# Nanobody variants against a Paracoccus recombinase family protein

Target, a recombinase family protein from Paracoccus: MIMRKKRMKLRVAIYAHTSKKRDNIHEQIYNCRIFAIEQGWQTFDIFLDENLLDIRTDRPDLSLLKLEAAAGYFDIVLCDHSDRITPNIWEIRDFLVNLHNCGVRSWSVKEGSLHGMRVWLQETLPDLDNPADG

Starting nanobody, numbered sequentially like the target: QVQLVESGGGLVQPGGSLRLSCAASGITNSIEASGWYRQAPGKQRELVARSRRDGRILYADSVKGRFTISRDNDKSTVYLQMNSLKPEDTAVYYCNIKIPDNEFGFTVNSWGQGTQVTVSS

This is the structural model for those sequences.
Amino acid sequence: MIMRKKRMKLRVAIYAHTSKKRDNIHEQIYNCRIFAIEQGWQTFDIFLDENLLDIRTDRPDLSLLKLEAAAGYFDIVLCDHSDRITPNIWEIRDFLVNLHNCGVRSWSVKEGSLHGMRVWLQETLPDLDNPADG
Amino acid sequence: QVQLVESGGGLVQPGGSLRLSCAASGITNSIEASGWYRQAPGKQRELVARSRRDGRILYADSVKGRFTISRDNDKSTVYLQMNSLKPEDTAVYYCNIKIPDNEFGFTVNSWGQGTQVTVSS
């Protein structure tokens, strides 16, 4: 159970990801840090995966982030854009829903709160646990 | 730059024990978090154990009660005690340590090269 202290700032986990080409991990982290400061958030934790080739799917820091979210280590996940997590709409839906169920809010510098996206995707995409609805 | 050296892997019979060590050299800041991952052939890397500075420890369900993560702050070393080993524990085990970056004031993960653990059936 997470008890919210009156003077405690929200704990933010920043996620950054590079694929090949011109991705800039430091730019993503910088944008996220500035955004978090503007929101009055503190206590940054950084997760980053540098995959220069699209054929690699090994994302150990994203896996760490999901497990630490479930353990209650932070309150907010912040990325530069939701496609830094994944460009796949089924995977981003699952990500957002799972974090929401852990009490973790998802935000993007470019998109703002991802609450609306989560709701829309959850209502629009078929439930994978019940493929007959699909 | 922080360099991580894992040791303690090897071949062990089912039911046996191993203790993995991860020595961190070049640390100038306190460790924010440390942990162990493993990757079996043909599978994705999975979390085994993670410890944060606030004292919280997270274990994968498959290893709870059998594995224990610990650290020696004086030696900047992270340990994984693995008891009651099973063939499905066979994997390359990777150490991970999260430390603050001196230039930018954020934390980053550093990964070791991995150490092989083989549990023969």

All structures and binding effects here are computed from models, not measured.

## The CDR3 loop

The first variant, p.Pro100Tyr, replaces a CDR3 proline that has no lasting contact with the target. It is predicted to be beneficial and becomes the template, the best design so far, on which further mutations are made. The tyrosine makes no consistent contact either, so any gain is probably indirect, perhaps through loop conformation.

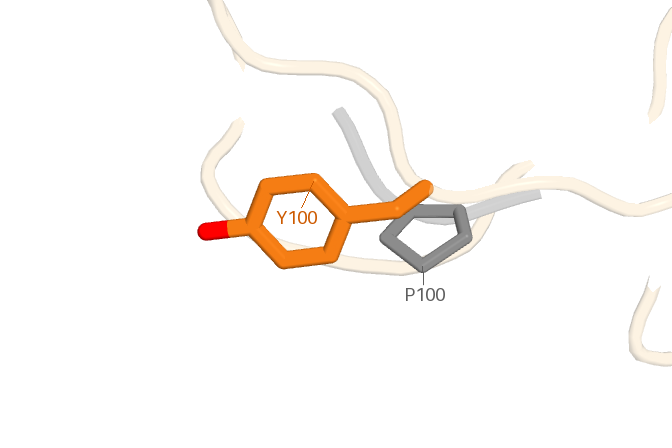
The p.Pro100Tyr site, with the old side chain gray and the new one orange; target residues, blue in close-ups, are too distant to appear. In every panel, a dashed line is a polar contact in that particular model; some don't hold up in repeat predictions, and the text doesn't count them.

Binder Phe104 lies against the target's helical His26 and Ile29, and its backbone hydrogen-bonds to Arg33. Enlarging it with p.Phe104Trp is predicted to be neutral, so the template stands. Tryptophan keeps only the His26 contact, and its extra surface apparently buys nothing.

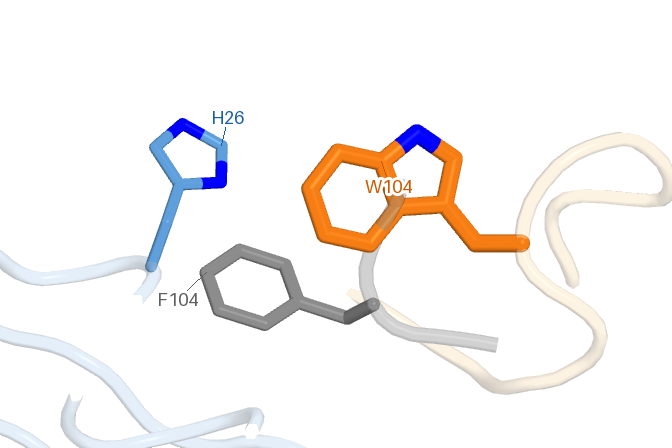
The p.Phe104Trp mutation beside target His26, with the old binder overlaid on the new pose.

In p.Phe106Met/p.Asn109Trp, the outgoing phenylalanine touches target Arg33, Thr43 and Ile46, while the asparagine hydrogen-bonds to Asp61. The calculation disfavors the pair, which is dropped. Met106 now meets target Ile29, and Trp109 meets Leu64. Losing either the aromatic packing or the hydrogen bond could be responsible.

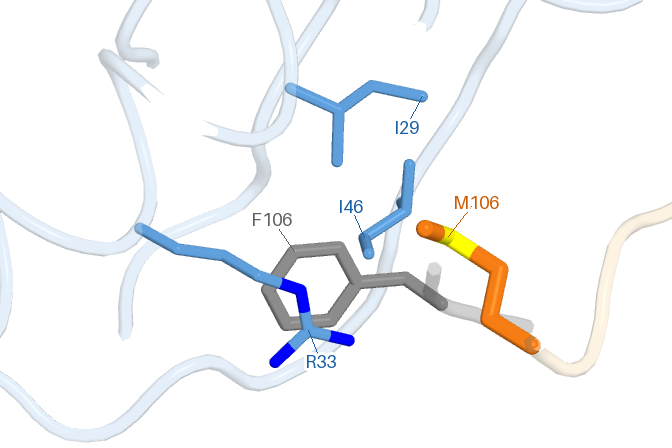
The p.Phe106Met mutation with target Ile29, Arg33 and Ile46, the old binder overlaid on the new pose.

## CDR2 and the adjoining target helix

Binder Arg50 rests on target Leu64 and forms a salt bridge with Glu68. Here p.Arg50Lys is predicted to be deleterious and is not kept. Lysine preserves the bridge but loses Leu64, and binder Arg52 loses its bridge to target Asp45. Charge alone seems insufficient, and the broader side chain may matter.

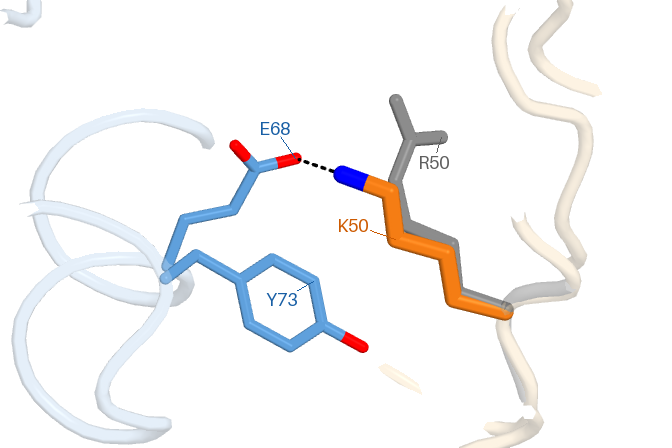
The p.Arg50Lys mutation near target Glu68 and Tyr73, with the old binder superposed.

Next, p.Leu58Ile/p.Phe104Trp combines a change at the CDR2 leucine touching target Ala71 with the earlier CDR3 mutation beside His26 and Ile29. The pair is predicted to be tolerated, leaving the template unchanged. Ile58 touches target Ala71 and Tyr73, and Trp104 now spreads across Arg22, Ile25, His26, Leu48 and Glu50. More contacts need not mean a better design.

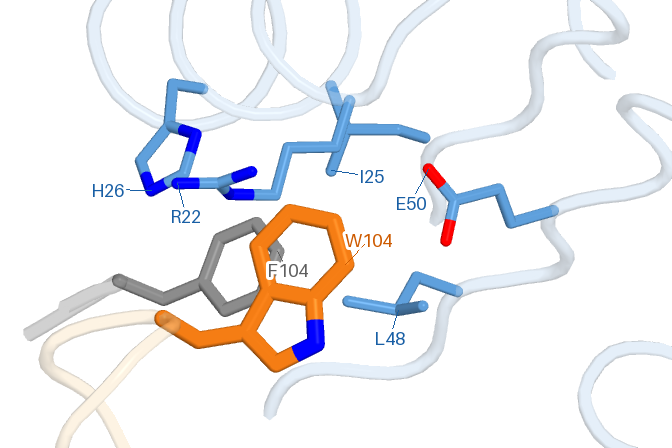
The p.Phe104Trp mutation among target Arg22, Ile25, His26, Leu48 and Glu50, with the old binder superposed.

With p.Arg56Thr, CDR2 gives up an arginine that leans on Tyr73 in a target loop. Affinity is expected to stay about the same, and arginine is retained. Threonine only grazes Tyr73, suggesting that this contact is dispensable in the current template.

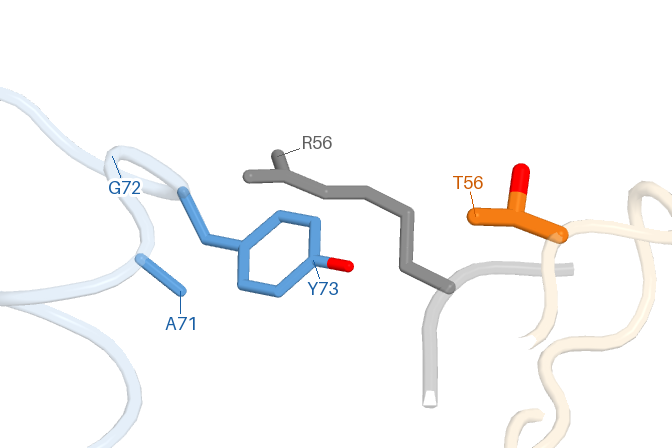
The p.Arg56Thr mutation near target Ala71, Gly72 and Tyr73.

## CDR3 along the target strand

Binder Lys98 packs and forms a salt bridge with target Asp45, and hydrogen-bonds to the Ile46 backbone. The calculation neither favors nor disfavors p.Lys98Arg, so lysine stays. Arginine reproduces both polar interactions, which probably makes the two long cations interchangeable here.

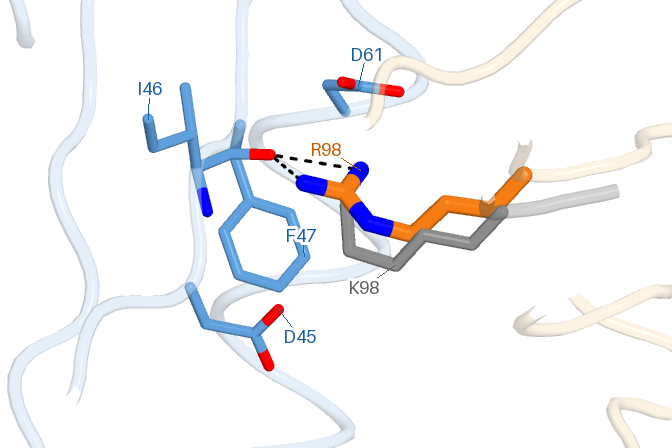
The p.Lys98Arg mutation with target Asp45, Ile46, Phe47 and Asp61.

The variant p.Thr107Arg/p.Asn109Asp replaces a threonine that just brushes target Ile46 and the asparagine hydrogen-bonded to Asp61. It is predicted to stabilize the complex greatly and becomes the template. Yet Arg107 also only brushes Ile46, and Asp109 sits near the like charge of target Asp61. An added cation could suit the strand carrying Asp45, but the contacts do not explain the gain, and neither mutation can be credited alone.

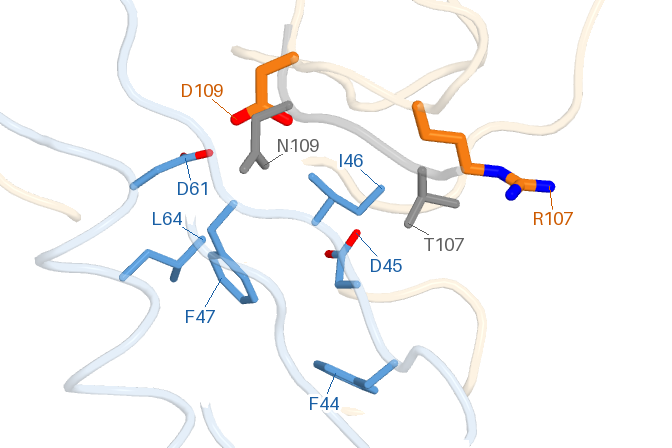
The p.Thr107Arg/p.Asn109Asp pair with target Phe44, Asp45, Ile46, Phe47, Asp61 and Leu64.

## Around target Asp45, Glu68 and Tyr73

Binder Arg52 bridges target Asp45 and Glu68 while packing against Phe44, Asp45 and Tyr73. Shortening it with p.Arg52Ser is predicted to be highly damaging, and the template is kept. Serine holds no contact. Binder Arg50 takes over both acids and Lys98 turns from Asp45 to Asp61, but this apparently cannot replace an arginine that joins strand to helix while touching two aromatic rings.

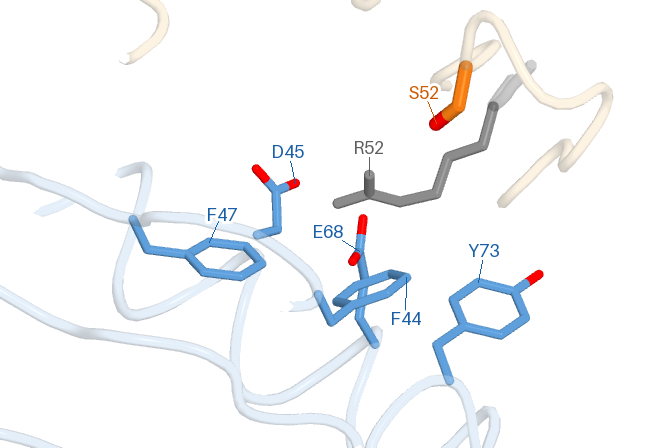
The p.Arg52Ser mutation facing target Phe44, Asp45, Phe47, Glu68 and Tyr73.

In this template, binder Arg56 touches target Tyr73 and lies near the like-charged Arg11. The mutation p.Arg56Leu is expected to reduce affinity sharply and is discarded. Leucine removes the charge pairing and contacts target Phe44 and Tyr73, while binder Arg50 again picks up both acids and Lys98 gains Asp61. Since threonine was tolerated in the earlier template, the local contacts offer no clear explanation.

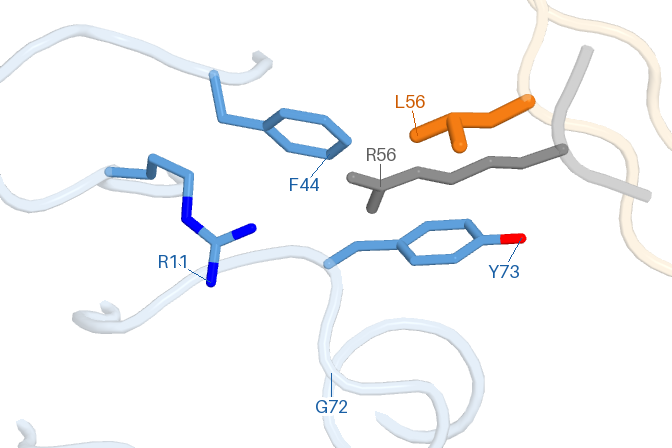
The p.Arg56Leu mutation near target Arg11, Phe44, Gly72 and Tyr73.

The pair p.Arg52Val/p.Phe104Val removes the arginine spanning target Asp45 and Glu68, along with the ring now against Ile25 and His26. The calculation strongly disfavors it, and it is set aside. Val52 has no persistent partner, Val104 keeps only His26, and binder Lys98 leaves the strand. The serine result suggests that losing Arg52 could suffice, though Val104 may contribute.

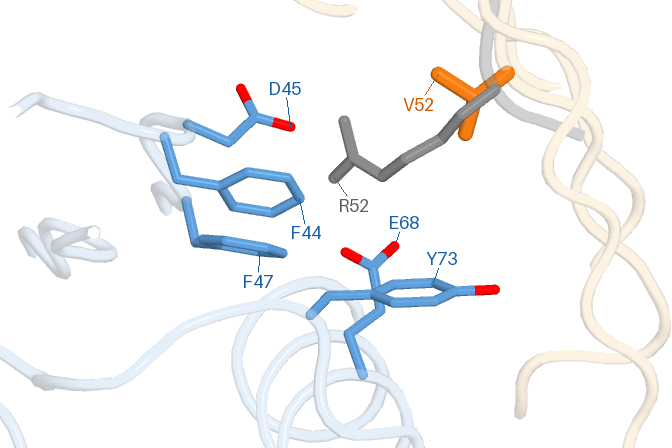
The p.Arg52Val mutation with target Phe44, Asp45, Phe47, Glu68 and Tyr73.

In p.Lys98Tyr, an aromatic replaces the lysine bound to target Asp45 and the Ile46 backbone. This is predicted to destabilize the complex severely, so lysine remains. Tyr98 settles on target Leu64 and Leu67, the pose shifts, and binder Arg52 loses Tyr73. Given that arginine was tolerated, this position probably needs a flexible cation.

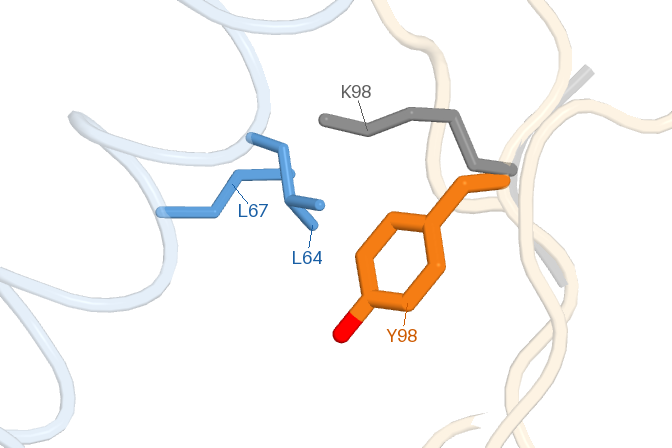
The p.Lys98Tyr mutation against target Leu64 and Leu67, with the old binder superposed.

## The Leu64 and Ile29 surfaces

Two CDR2 arginines change in p.Arg50Ile/p.Arg56Glu, the first now touching only target Leu64, the second lying by Tyr73 and Arg11. The variant is predicted to be strongly deleterious and goes no further. Ile50 keeps Leu64, Glu56 packs and hydrogen-bonds with Tyr73, and binder Lys98 moves to target Asp61. Making CDR2 much less positive near two target acids may be costly, but the mutations cannot be separated.

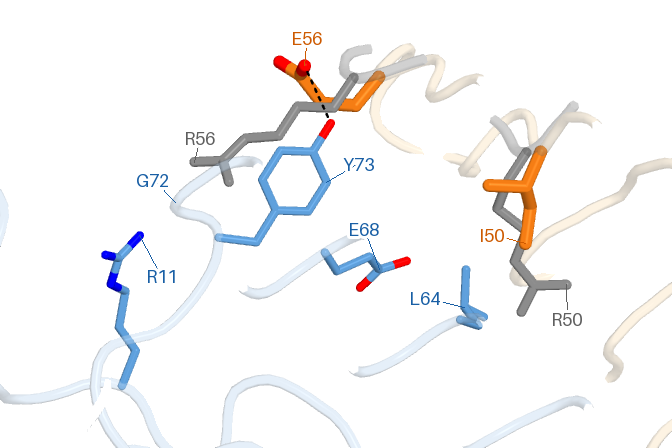
The p.Arg50Ile/p.Arg56Glu pair with target Arg11, Leu64, Glu68, Gly72 and Tyr73.

With p.Arg50Tyr/p.Leu58Phe, rings replace the arginine on target Leu64 and the leucine on Leu67 and Glu68. A large drop in affinity is expected, and the template holds. Tyr50 retains Leu64 and Phe58 retains Leu67, but binder Arg52 loses target Phe44 and Tyr73. The two rings together may disturb its seating.

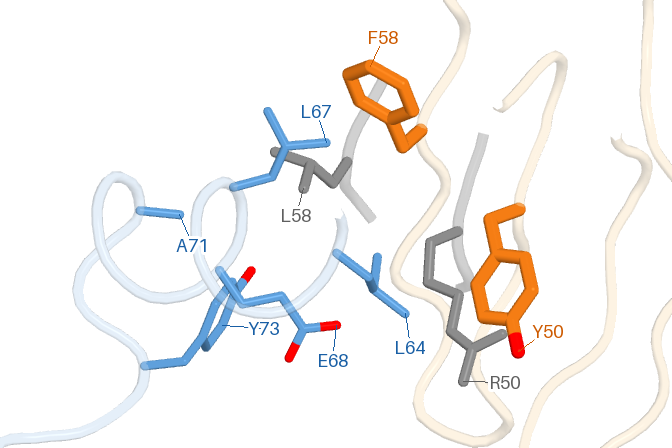
The p.Arg50Tyr/p.Leu58Phe pair beside target Leu64, Leu67, Glu68, Ala71 and Tyr73.

In CDR3, p.Phe106Trp enlarges the ring nestled among target Ile29, Arg33, Ile46 and Leu48. The change is predicted to be neutral and is not adopted. Tryptophan keeps all but Leu48, while binder Arg107 gains a bridge to target Asp45 and Phe104 loses Ile25. This largely nonpolar patch seems to accept either aromatic.

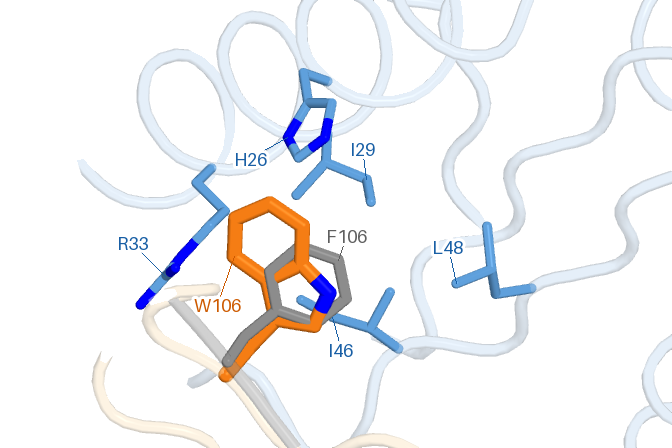
The p.Phe106Trp mutation among target His26, Ile29, Arg33, Ile46 and Leu48.

## The CDR2 face

The mutation p.Arg52Asp reverses the charge of the residue touching target Phe44, Asp45, Glu68 and Tyr73. It is predicted to be severely damaging and is rejected. No reliable pose emerges, so contacts cannot be assigned, but a short carboxylate would plausibly lose the packing and repel both acids.

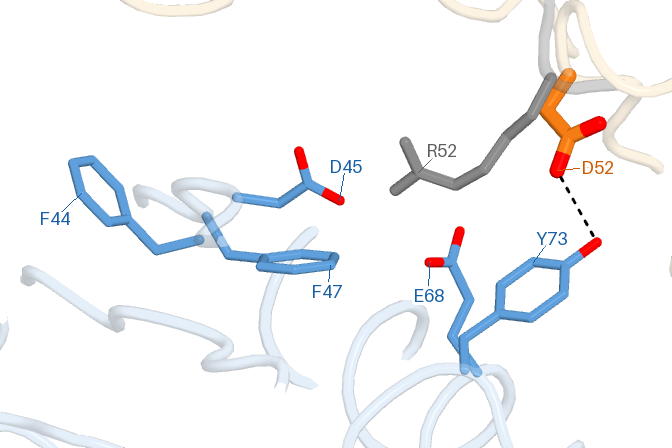
The p.Arg52Asp mutation with target Phe44, Asp45, Phe47, Glu68 and Tyr73.

The variant p.Arg50Trp replaces the arginine resting on target Leu64. It is predicted to be advantageous and becomes the template. Trp50 keeps Leu64, binder Leu58 gains target Ala71, and framework Tyr37 hydrogen-bonds to the target Pro60 backbone. The broad indole may cover Leu64 better, a possibility obscured for isoleucine and tyrosine by their companion mutations. Binder Lys98 again moves from the strand to Asp61, so that switch is not necessarily harmful.

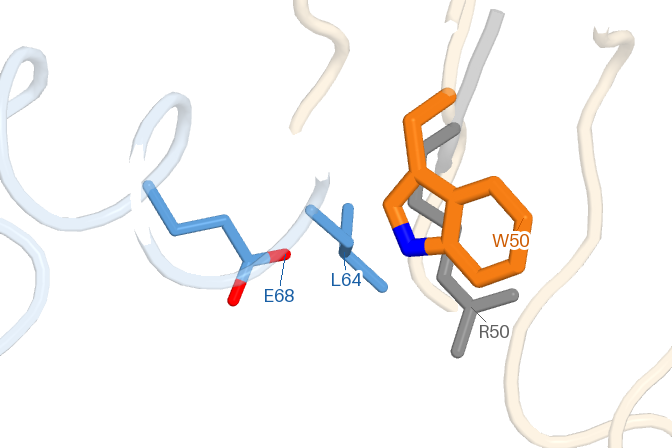
The p.Arg50Trp mutation beside target Leu64 and Glu68.

## What the target asks of a binder

The best design overall carries p.Arg50Trp/p.Pro100Tyr/p.Thr107Arg/p.Asn109Asp. The calculation strongly favors it over the start, and its interface is modelled with confidence.

Final sequence: QVQLVESGGGLVQPGGSLRLSCAASGITNSIEASGWYRQAPGKQRELVAWSRRDGRILYADSVKGRFTISRDNDKSTVYLQMNSLKPEDTAVYYCNIKIYDNEFGFRVDSWGQGTQVTVSS

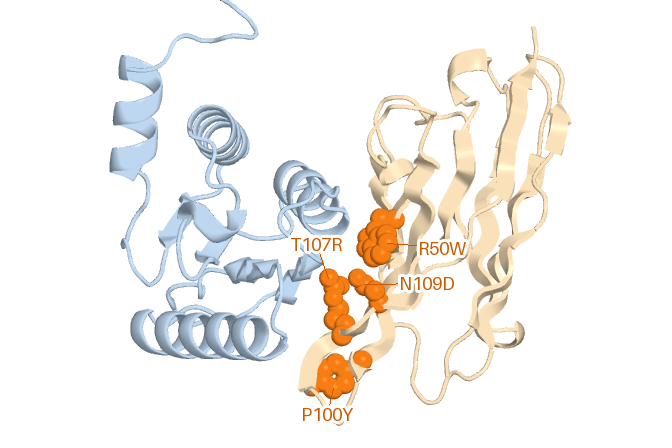
The final complex, with the target pale blue, the binder pale orange and side chains that differ from the start as orange spheres.

The predictions favor cations facing the target's acids. Binder Arg52 is the clearest requirement, bridging Asp45 and Glu68 beside Phe44 and Tyr73. Position 98 suits lysine or arginine, with the final lysine pairing with target Asp61. Binder Arg107 now engages Asp45 and the Ile46 backbone, although its benefit is established only together with Asp109. Framework Arg45 pairs with target Asp58.

Nonpolar packing supplies much of the rest. Tryptophan is favored at binder position 50, over target Leu64, and leucine or isoleucine suits 58, near Ala71. Framework Tyr37, Leu47 and Trp111 cover target Pro60, Leu64 and Leu67. Phenylalanine suffices at binder 104 and 106, around target His26 and Ile29, and Tyr100 appears to help indirectly.

The calculations argue against short or acidic residues at binder position 52, tyrosine at 98, lysine at 50 and leucine at 56, even where a replacement makes plausible contacts of its own.